# An antibody Fv against a Nocardioides winged helix-turn-helix protein

## The starting design

The starting design was an antibody Fv modelled against a winged helix-turn-helix domain-containing protein from Nocardioides. All structures and binding outcomes here are computer predictions, not measurements.

Target, possibly one domain of the protein: MALTNGTRKRTPQTEFKPYIVALLQEVGGEQHVDDLFAELEARMEPILLPGDYETMPPQNEVRWRYNARWARKALVDDGLLMPPRRPGFWELTSEGRAIIVD

Starting Fv: VH: DVKLQESGGGLVQPGGSLKLSCAASGFKISWEDFSWVRQTPEKRLEWVAYIEFEDGSTYYPDTVKGRFTISRDNAKNTLYLQMNSLKEDTAMYYCARVEPGKDNNLYMDVWGAGTTVTVSS VL: DIQMTQSPSSLSASLGGKVTITCKASQDINGDLAWYQHKPGKGPRLLIHYGSTLEPGIPSRFSGSGSGRDYSFSISNLEPEDIATYYCLQIYNSMTFGGGTKLEIK

Predicted complex (target, then binder):
């Protein structure tokens, strides 16, 4: 599934959500963002698209990393990840640990 | 009923300082991105500050970098723009909430009505 | 920085008519373009993002299209409330507004 309005295609933000949850489930429910991003890119590599490697204004962060941060925000809002409580750590809730990710 | 309202504009001398406020109601500012945008007397719009939801990192264009500082006070649900060393900064100043669409683009979806800053000797 | 050239700077049209406004970017912006409506005494209002996606609650008589460097915005069946200044915004690299188009209805 790709965003098609531009000449360089992008992976929709919603595709990041199941990968983030599954990754966190496999590593025991929490991980520091630096290690998380390295593993997330490896898992998502088959579905990342050329547009995902461009940068985001104004942060100049690579787009797939920025979209992962916003997907995390959505997962917190959905009740699957904890609100931030330890600097740099992303953590599953009890619901997030229990959900089945295909 | 989501709303933003700017205040604190006024007349200031070149080289002076001014702090703008942006009060939010109907939502919490602690988990959102925000931007300050100004409209010049020539009716041009330009971005002047950005603050992100996760760790509060801030970003500025070169025209104001080092002179302007965006910040927030979560307890007061209020954003600020500290403006120092004012010069060619006369404008209507707006604060805006930034939201990504599901399409990974950023857009400013909620804007205040603005507050006017005039820099004159 | 990416420059945005918005045309025309002003236009006048009849009720029920159609207008088209263009924005040209100095480089390919990959569809990362929004259109805003601005009325005096109010903050700007987001109408369209990602070149062509209408915001919730915006009438379908507003439309956007384009790709690469060239983008168009149209209003059909013009109504009195459409009197405003319209701006494009690119968000591909930094954030750059077009110069604006003042729309009057006669």
């Amino acid at each position: 599934m790709a965003l098609t309005n531009g000449t360089r295609k992008r992976t929709p933000q919603t595709e990041f959500k199941p990968y983030i949850v599954a990754l966190l489930q496999e590593v025991g429910g929490e991980q520091h963002v630096d290690d998380l991003f390295a593993e997330l890119e490896a898992r998502m590599e088959p579905i990342l698209l050329p547009g995902d490697y461009e940068t985001m204004p104004p942060q100049n962060e690579v787009r797939w990393r920025y979209n992962a941060r916003w997907a995390r925000k959505a997962l917190v809002d959905d009740g699957l990840l904890m609100p931030p409580r330890r600097p740099g750590f992303w953590e599953l809730t009890s619901e997030g640990r229990a959900i089945i990710v295909d | 009923d989501v709303k933003l309202q700017e205040s604190g504009g006024g007349l200031v001398q070149p080289g002076g300082s001014l702090k703008l406020s942006c009060a939010a109601s109907g939502f919490k500012i602690s988990w959102e991105d925000f931007s300050w945008v100004r409209q010049t007397p020539e009716k041009r719009l330009e971005w002047v500050a950005y603050i992100e939801f996760e760790d509060g990192s801030t970003y500025y264009p070169d025209t104001v970098k080092g002179r302007f500082t965006i910040s927030r006070d979560n307890a007061k649900n209020t954003l600020y723009l500290q403006m120092n060393s004012l010069k060619e900064d006369t404008a209507m100043y707006y604060c805006a909430r930034v939201e990504p669409g599901k399409d990974n683009n950023l857009y400013m979806d909620v804007w205040g009505a603005g507050t006017t800053v005039t820099v004159s000797s | 920085d990416i420059q945005m050239t918005q045309s025309p700077s002003s236009l006048s049209a009849s009720l029920g008519g159609k207008v088209t406004i263009t924005c040209k970017a100095s480089q390919d912006i990959n569809g990362d373009l929004a259109w805003y409506q601005h009325k005096p005494g109010k903050g700007p209002r987001l109408l369209i993002h990602y070149g062509s996606t209408l915001e919730p609650g915006i009438p379908s008589r507003f439309s956007g299209s384009g790709s690469g460097r060239d983008y168009s915005f149209s209003i059909s069946n013009l109504e009195p409330e459409d009197i405003a200044t319209y701006y494009c915004l690119q968000i591909y690299n930094s954030m750059t507004f077009g110069g604006g188009t003042k729309l009057e209805i006669k």

Numbering is sequential along each chain, with no antibody scheme applied. Binder residues are marked heavy or light.

The heavy chain lay along the target's helical stretch from Arg63 to Val76 and reached the loop around target Pro58. The light chain met the target's basic N-terminal segment, including Arg8 and Arg10, as well as target Glu54 and Arg63.

## Round 1: light p.Asp32Trp

The predicted effect of light p.Asp32Trp on binding, judged against the starting design, was a large reduction. Light Asp32, in CDR-L1, had formed salt bridges with target Arg10 and Arg63. With tryptophan there, the complex could not be placed reliably. A bulky, uncharged ring probably suited this basic spot poorly.

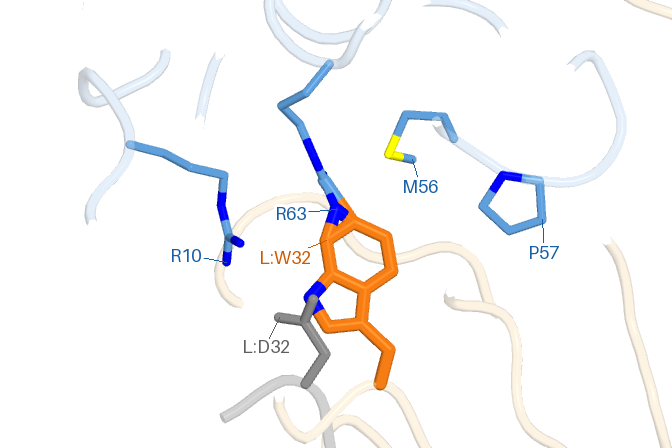
Light p.Asp32Trp with target Arg10, Met56, Pro57 and Arg63, showing the old side chain in gray, the new in orange and target residues in blue. The close-ups each come from a single predicted structure, whose polar contacts are dashed; the text goes by what most predictions agree on, which may be fewer bonds.

## Round 2: heavy p.Glu32Ala / light p.Gly31Ala / light p.Asp32Asn

Predicted binding after these substitutions was far worse than that of the working design, still the starting Fv. They removed the acids that paired heavy Glu32 with target Lys73 and light Asp32 with target Arg10 and Arg63, while light Gly31 had only grazed target Gly6. No dependable arrangement emerged. Lost charge pairing was a plausible cause, though no substitution was isolated.

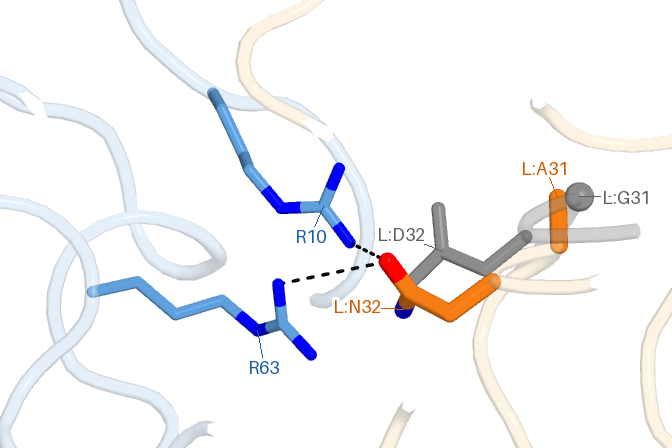
Light p.Asp32Asn and p.Gly31Ala with target Arg10 and Arg63.

## Round 3: heavy p.Pro100Leu

With heavy p.Pro100Leu, engagement with the target was expected to be enhanced, and this became the working design. In CDR-H3, proline had rested against target Trp70, whereas leucine also reached target Tyr66 and Asn67. The longer nonpolar side chain probably covered this aromatic patch better. Nearby, heavy Asp103 and Asn104 gained hydrogen bonds to target Arg10 and Arg63 respectively, while heavy Asn104 lost those to the backbone of target Thr11 and Gln13.

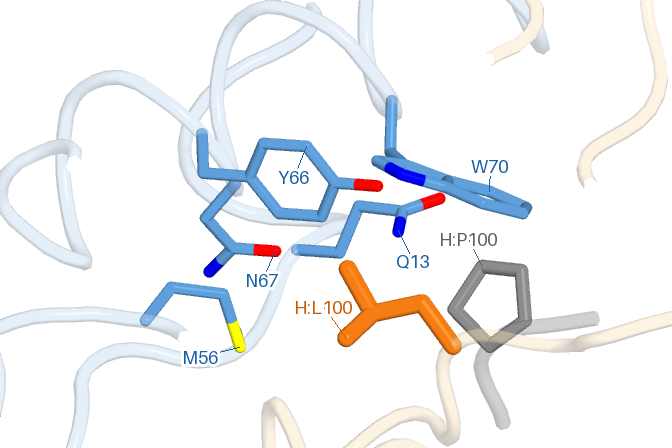
Heavy p.Pro100Leu with target Gln13, Met56, Tyr66, Asn67 and Trp70.

## Round 4: heavy p.Lys102Glu / light p.Ile91Thr / light p.Met95Leu

For this variant, predicted binding improved, and all three substitutions entered the working design. Heavy Lys102 in CDR-H3 had skimmed target Pro12 and Gln13. Glutamate lay against target Pro12 and Thr14 and hydrogen bonded to the backbone of target Gln13 and Thr14. In CDR-L3, light position 91 stayed marginal, and light Leu95 touched target Pro58 more loosely than methionine had.

Elsewhere, heavy Leu106 gained target Pro57, heavy Leu100 left target Asn67, and light Asp28 lost its salt bridge to target Arg8. The glutamate offered the most visible explanation, but was never tested alone.

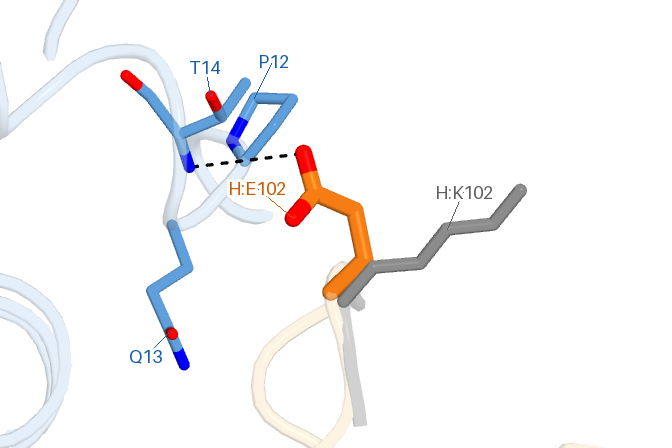
Heavy p.Lys102Glu with target Pro12, Gln13 and Thr14.

## Round 5: heavy p.Trp31Ile / light p.Tyr92Lys / light p.Leu95Asn

The computed effect of this set was a large reduction in binding. Heavy Trp31 in CDR-H1 had covered target Lys73, Val76 and Pro84, but isoleucine hardly reached that surface. Light Tyr92 in CDR-L3 had hydrogen bonded to target Arg8 and Glu54; lysine lost those bonds and brought positive charge near target Arg10. Light Asn95 made no lasting contact. Either aromatic loss could have mattered.

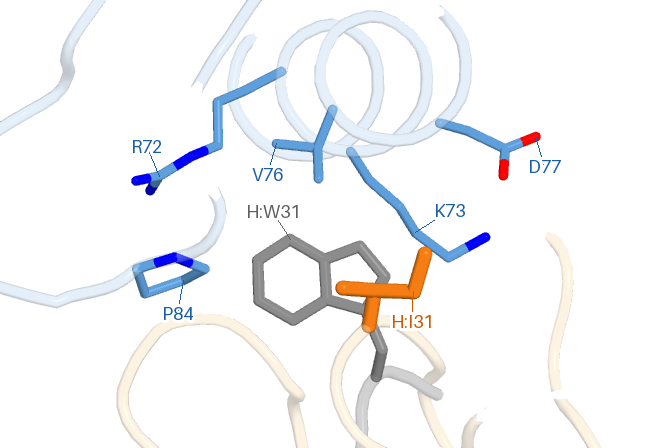
Heavy p.Trp31Ile with target Arg72, Lys73, Val76, Asp77 and Pro84.

## Round 6: heavy p.Phe53Val

Modelled binding after heavy p.Phe53Val was far worse than that of the working design. The CDR-H2 phenylalanine had nestled against target Arg69, Trp70 and Lys73, where a ring could meet both an indole and long basic side chains. Valine, apparently too short, held none of them. A new salt bridge from heavy Glu52 to target Arg69 did not compensate.

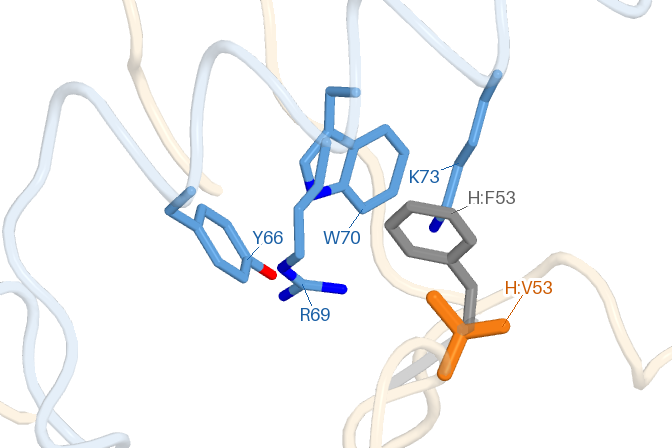
Heavy p.Phe53Val with target Tyr66, Arg69, Trp70 and Lys73.

## Round 7: heavy p.Glu52Asn

With heavy p.Glu52Asn, engagement was expected to be preserved. The CDR-H2 glutamate had just brushed target Tyr66, and asparagine hydrogen bonded to it. The added bond brought no evident advantage, and the substitution was not kept.

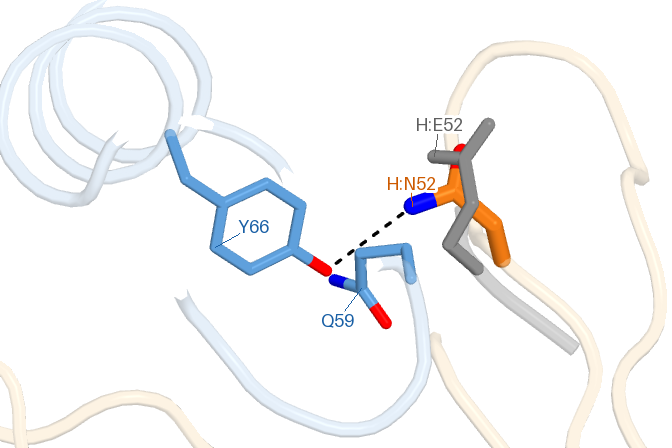
Heavy p.Glu52Asn with target Gln59 and Tyr66.

## Round 8: heavy p.Asn104Ile

For the heavy p.Asn104Ile variant, predicted binding deteriorated sharply. The CDR-H3 asparagine had sat among target Arg10, Arg63 and Asn67, hydrogen bonding to Arg63 through side chain and backbone. Isoleucine kept the backbone bond but could not supply the other. A branched hydrocarbon probably fitted these polar surroundings badly.

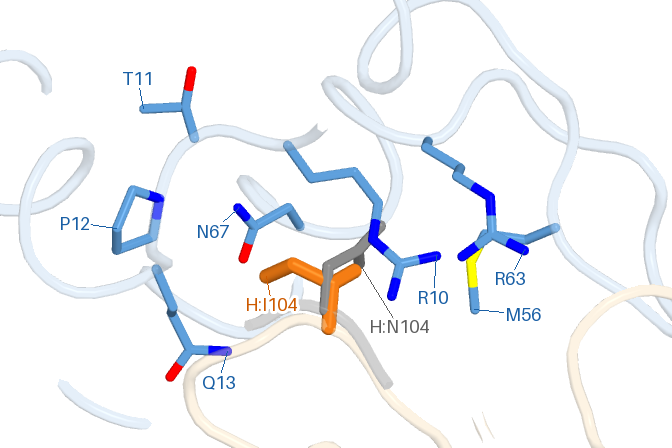
Heavy p.Asn104Ile with target residues including Arg10, Gln13, Arg63 and Asn67.

## Round 9: heavy p.Phe53Leu / light p.Thr91Asn / light p.Leu95Pro

The predicted effect of this combination was a large reduction in binding. Heavy Leu53 retained target Trp70 but lost target Arg69 and Lys73. Light Asn91 had no stable contact, and light Pro95 only grazed target Pro58. Heavy Trp31 and Glu102 also lost hydrogen bonds. The result was consistent with a need for the ring at heavy position 53, although the light substitutions may have contributed.

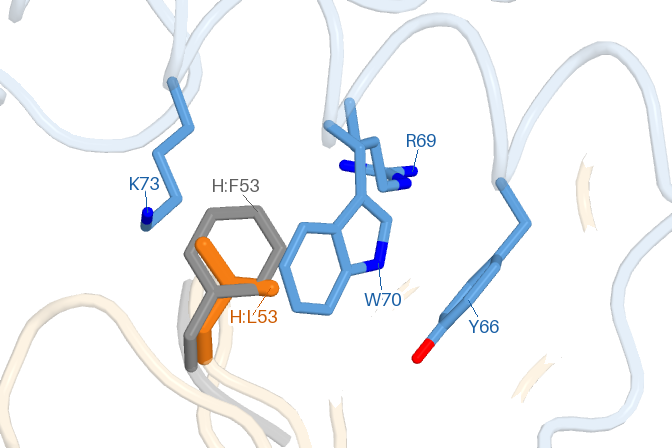
Heavy p.Phe53Leu with target Tyr66, Arg69, Trp70 and Lys73.

## Round 10: heavy p.Asn105Glu / light p.Asn30Tyr / light p.Asn93Lys

Computed binding after these substitutions was on par with that of the working design, which stayed unchanged. Light Asn30 in CDR-L1 had hydrogen bonded to the backbone of target Arg8, and tyrosine leaned on target Lys9 instead. Heavy position 105 and light position 93 remained at the fringe, near target Arg10 and Pro57 respectively.

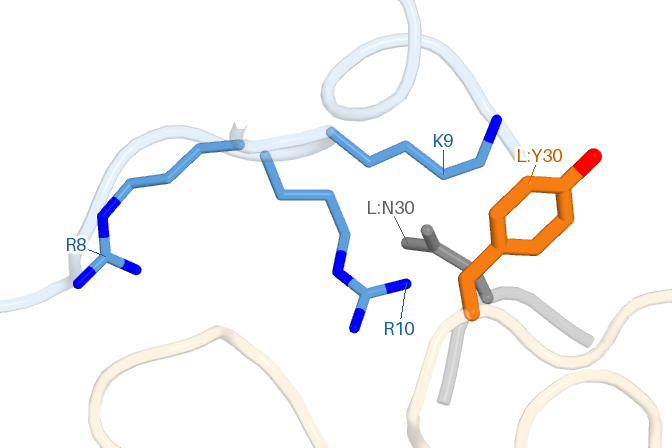
Light p.Asn30Tyr with target Arg8, Lys9 and Arg10.

## Round 11: heavy p.Tyr50Lys / heavy p.Glu52Ala / light p.Asp32Glu

With this set, engagement was expected to be severely impaired. Heavy Lys50 in CDR-H2 gave up the tyrosine's packing on target Pro58, and heavy Ala52 made no lasting contact. Light Glu32 kept the salt bridge to target Arg10 but not to Arg63, suggesting that length mattered there as well as charge. Heavy Asp33 also lost its hydrogen bond to target Tyr66. The causes could not be separated.

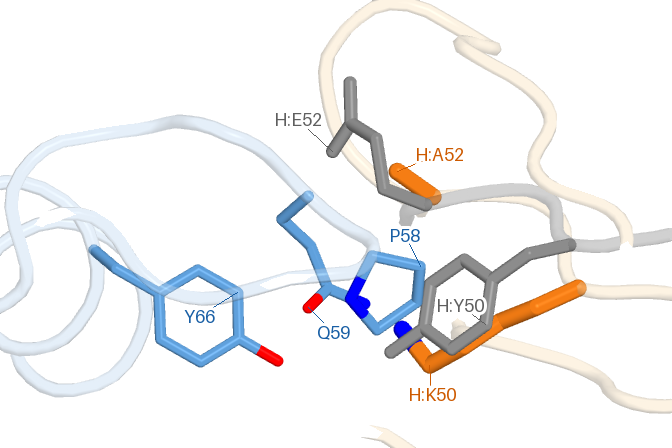
Heavy p.Tyr50Lys and p.Glu52Ala with target Pro58, Gln59 and Tyr66.

## Round 12: heavy p.Glu52Arg

For the heavy p.Glu52Arg variant, predicted binding persisted essentially unchanged, and glutamate was retained. Arginine reached much further, lying on target Tyr66, hydrogen bonding to target Gln59 and pairing with target Glu61. It also approached target Arg69, whose repulsion may have offset those gains. Given the asparagine result, the position may simply have contributed little.

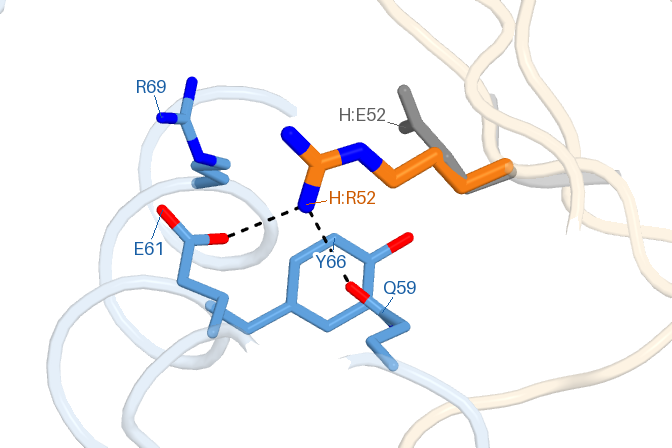
Heavy p.Glu52Arg with target Gln59, Glu61, Tyr66 and Arg69.

## Round 13: light p.Asn30His

The modelled effect of light p.Asn30His was neutral, and it was not adopted. Histidine lost the asparagine's hold on target Arg8 and merely skimmed target Lys9 and Arg10. As in round 10, the bond to the target backbone seemed dispensable.

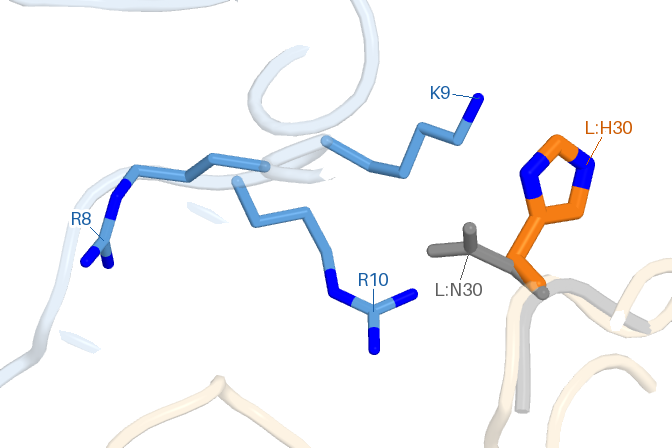
Light p.Asn30His with target Arg8, Lys9 and Arg10.

## Round 14: heavy p.Asn104Asp

Predicted binding after heavy p.Asn104Asp was far worse than that of the working design. Aspartate formed salt bridges with target Arg10 and Arg63, which looked favorable, so the local contacts did not explain the result. Further away, heavy Tyr50 and Leu106 lost their packing on target Pro58 and Pro57. Taken with the isoleucine result, this suggested a preference for a neutral, polar amide.

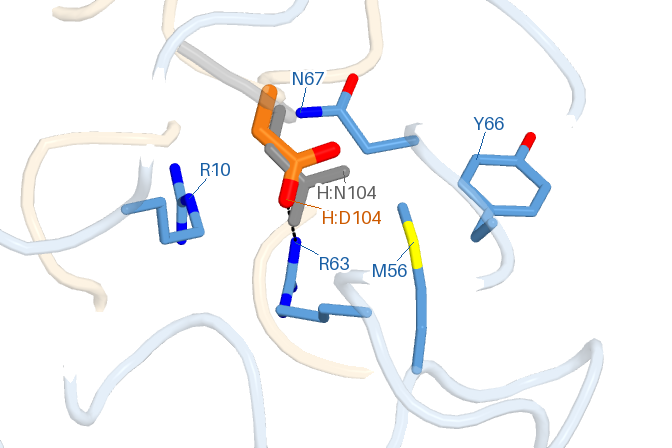
Heavy p.Asn104Asp with target Arg10, Met56, Arg63, Tyr66 and Asn67.

## Round 15: heavy p.Gly101Tyr

With heavy p.Gly101Tyr, engagement was expected to be greatly impaired. Glycine had scarcely touched target Gln13, and tyrosine found no steady partner. However, heavy Glu102 lost its packing on target Pro12 and its bond to target Thr14, and heavy Phe53 left target Arg69. Glycine may have allowed a CDR-H3 shape that a large residue could not.

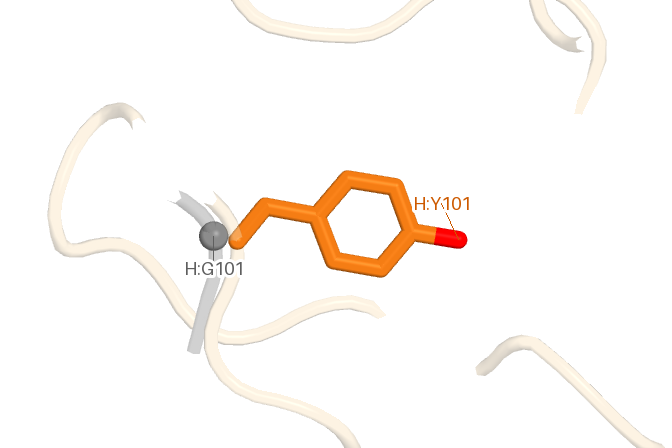
Close-up of heavy p.Gly101Tyr, with no target residue near enough to draw.

## Round 16: light p.Asn93Leu

For the light p.Asn93Leu variant, computed binding stayed about level, and the working design was unchanged. Leucine, like asparagine and lysine before it, only brushed target Pro57. This CDR-L3 position probably lay too far out for its chemistry to matter.

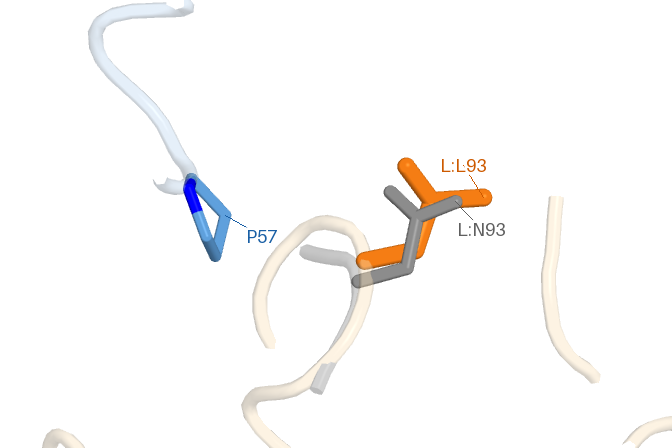
Light p.Asn93Leu with target Pro57.

## Round 17: light p.Tyr50Gln

The predicted effect of light p.Tyr50Gln was neutral, and it was not kept. In the working design, this CDR-L2 tyrosine made only glancing contact with target Arg10, and glutamine made none that lasted. There was apparently little to lose.

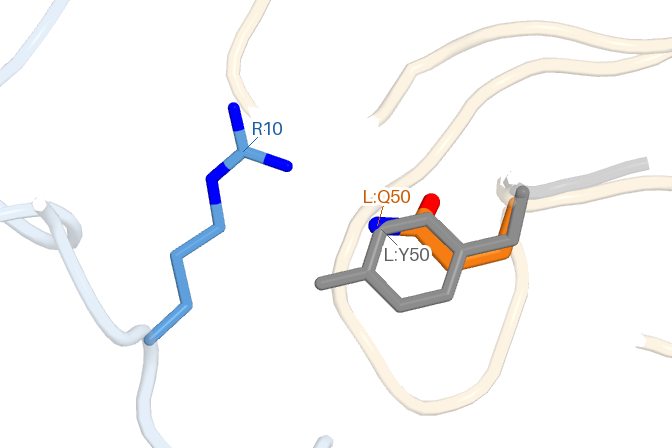
Light p.Tyr50Gln with target Arg10.

## The final design

The best design was that of round 4, carrying heavy p.Pro100Leu / heavy p.Lys102Glu / light p.Ile91Thr / light p.Met95Leu. Its predicted binding was far better than that of the start, and its interface was modelled with confidence.

Final Fv: VH: DVKLQESGGGLVQPGGSLKLSCAASGFKISWEDFSWVRQTPEKRLEWVAYIEFEDGSTYYPDTVKGRFTISRDNAKNTLYLQMNSLKEDTAMYYCARVELGEDNNLYMDVWGAGTTVTVSS VL: DIQMTQSPSSLSASLGGKVTITCKASQDINGDLAWYQHKPGKGPRLLIHYGSTLEPGIPSRFSGSGSGRDYSFSISNLEPEDIATYYCLQTYNSLTFGGGTKLEIK

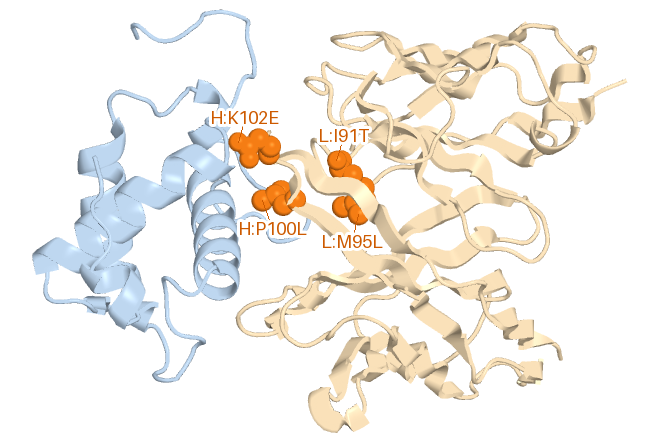
The final complex, with the target in pale blue, the binder in pale orange and side chains differing from the start as orange spheres.

## What the target wanted from a binder

The predictions favored a nonpolar cover for the helix face around target Trp70, with an aromatic ring at heavy position 53 and leucine at heavy 100. In CDR-H3 they also favored glycine at heavy 101 and a neutral amide at heavy 104, beside target Arg63. Aspartate at light 32 was preferred for bridging target Arg10 and Arg63.

Support was less direct, coming from combined substitutions, for heavy Glu102 against the target backbone, heavy Glu32 at target Lys73, and the aromatics heavy Trp31, heavy Tyr50 and light Tyr92. Heavy 52 and light 30, 50 and 93 tolerated change without a predicted gain.

The changes to avoid were shrinking the well-packed aromatics, removing the acids paired with the target's basic residues, adding bulk at heavy 101, and making heavy 104 hydrophobic or acidic. Extra hydrogen bonds or salt bridges did not by themselves bring better predicted binding.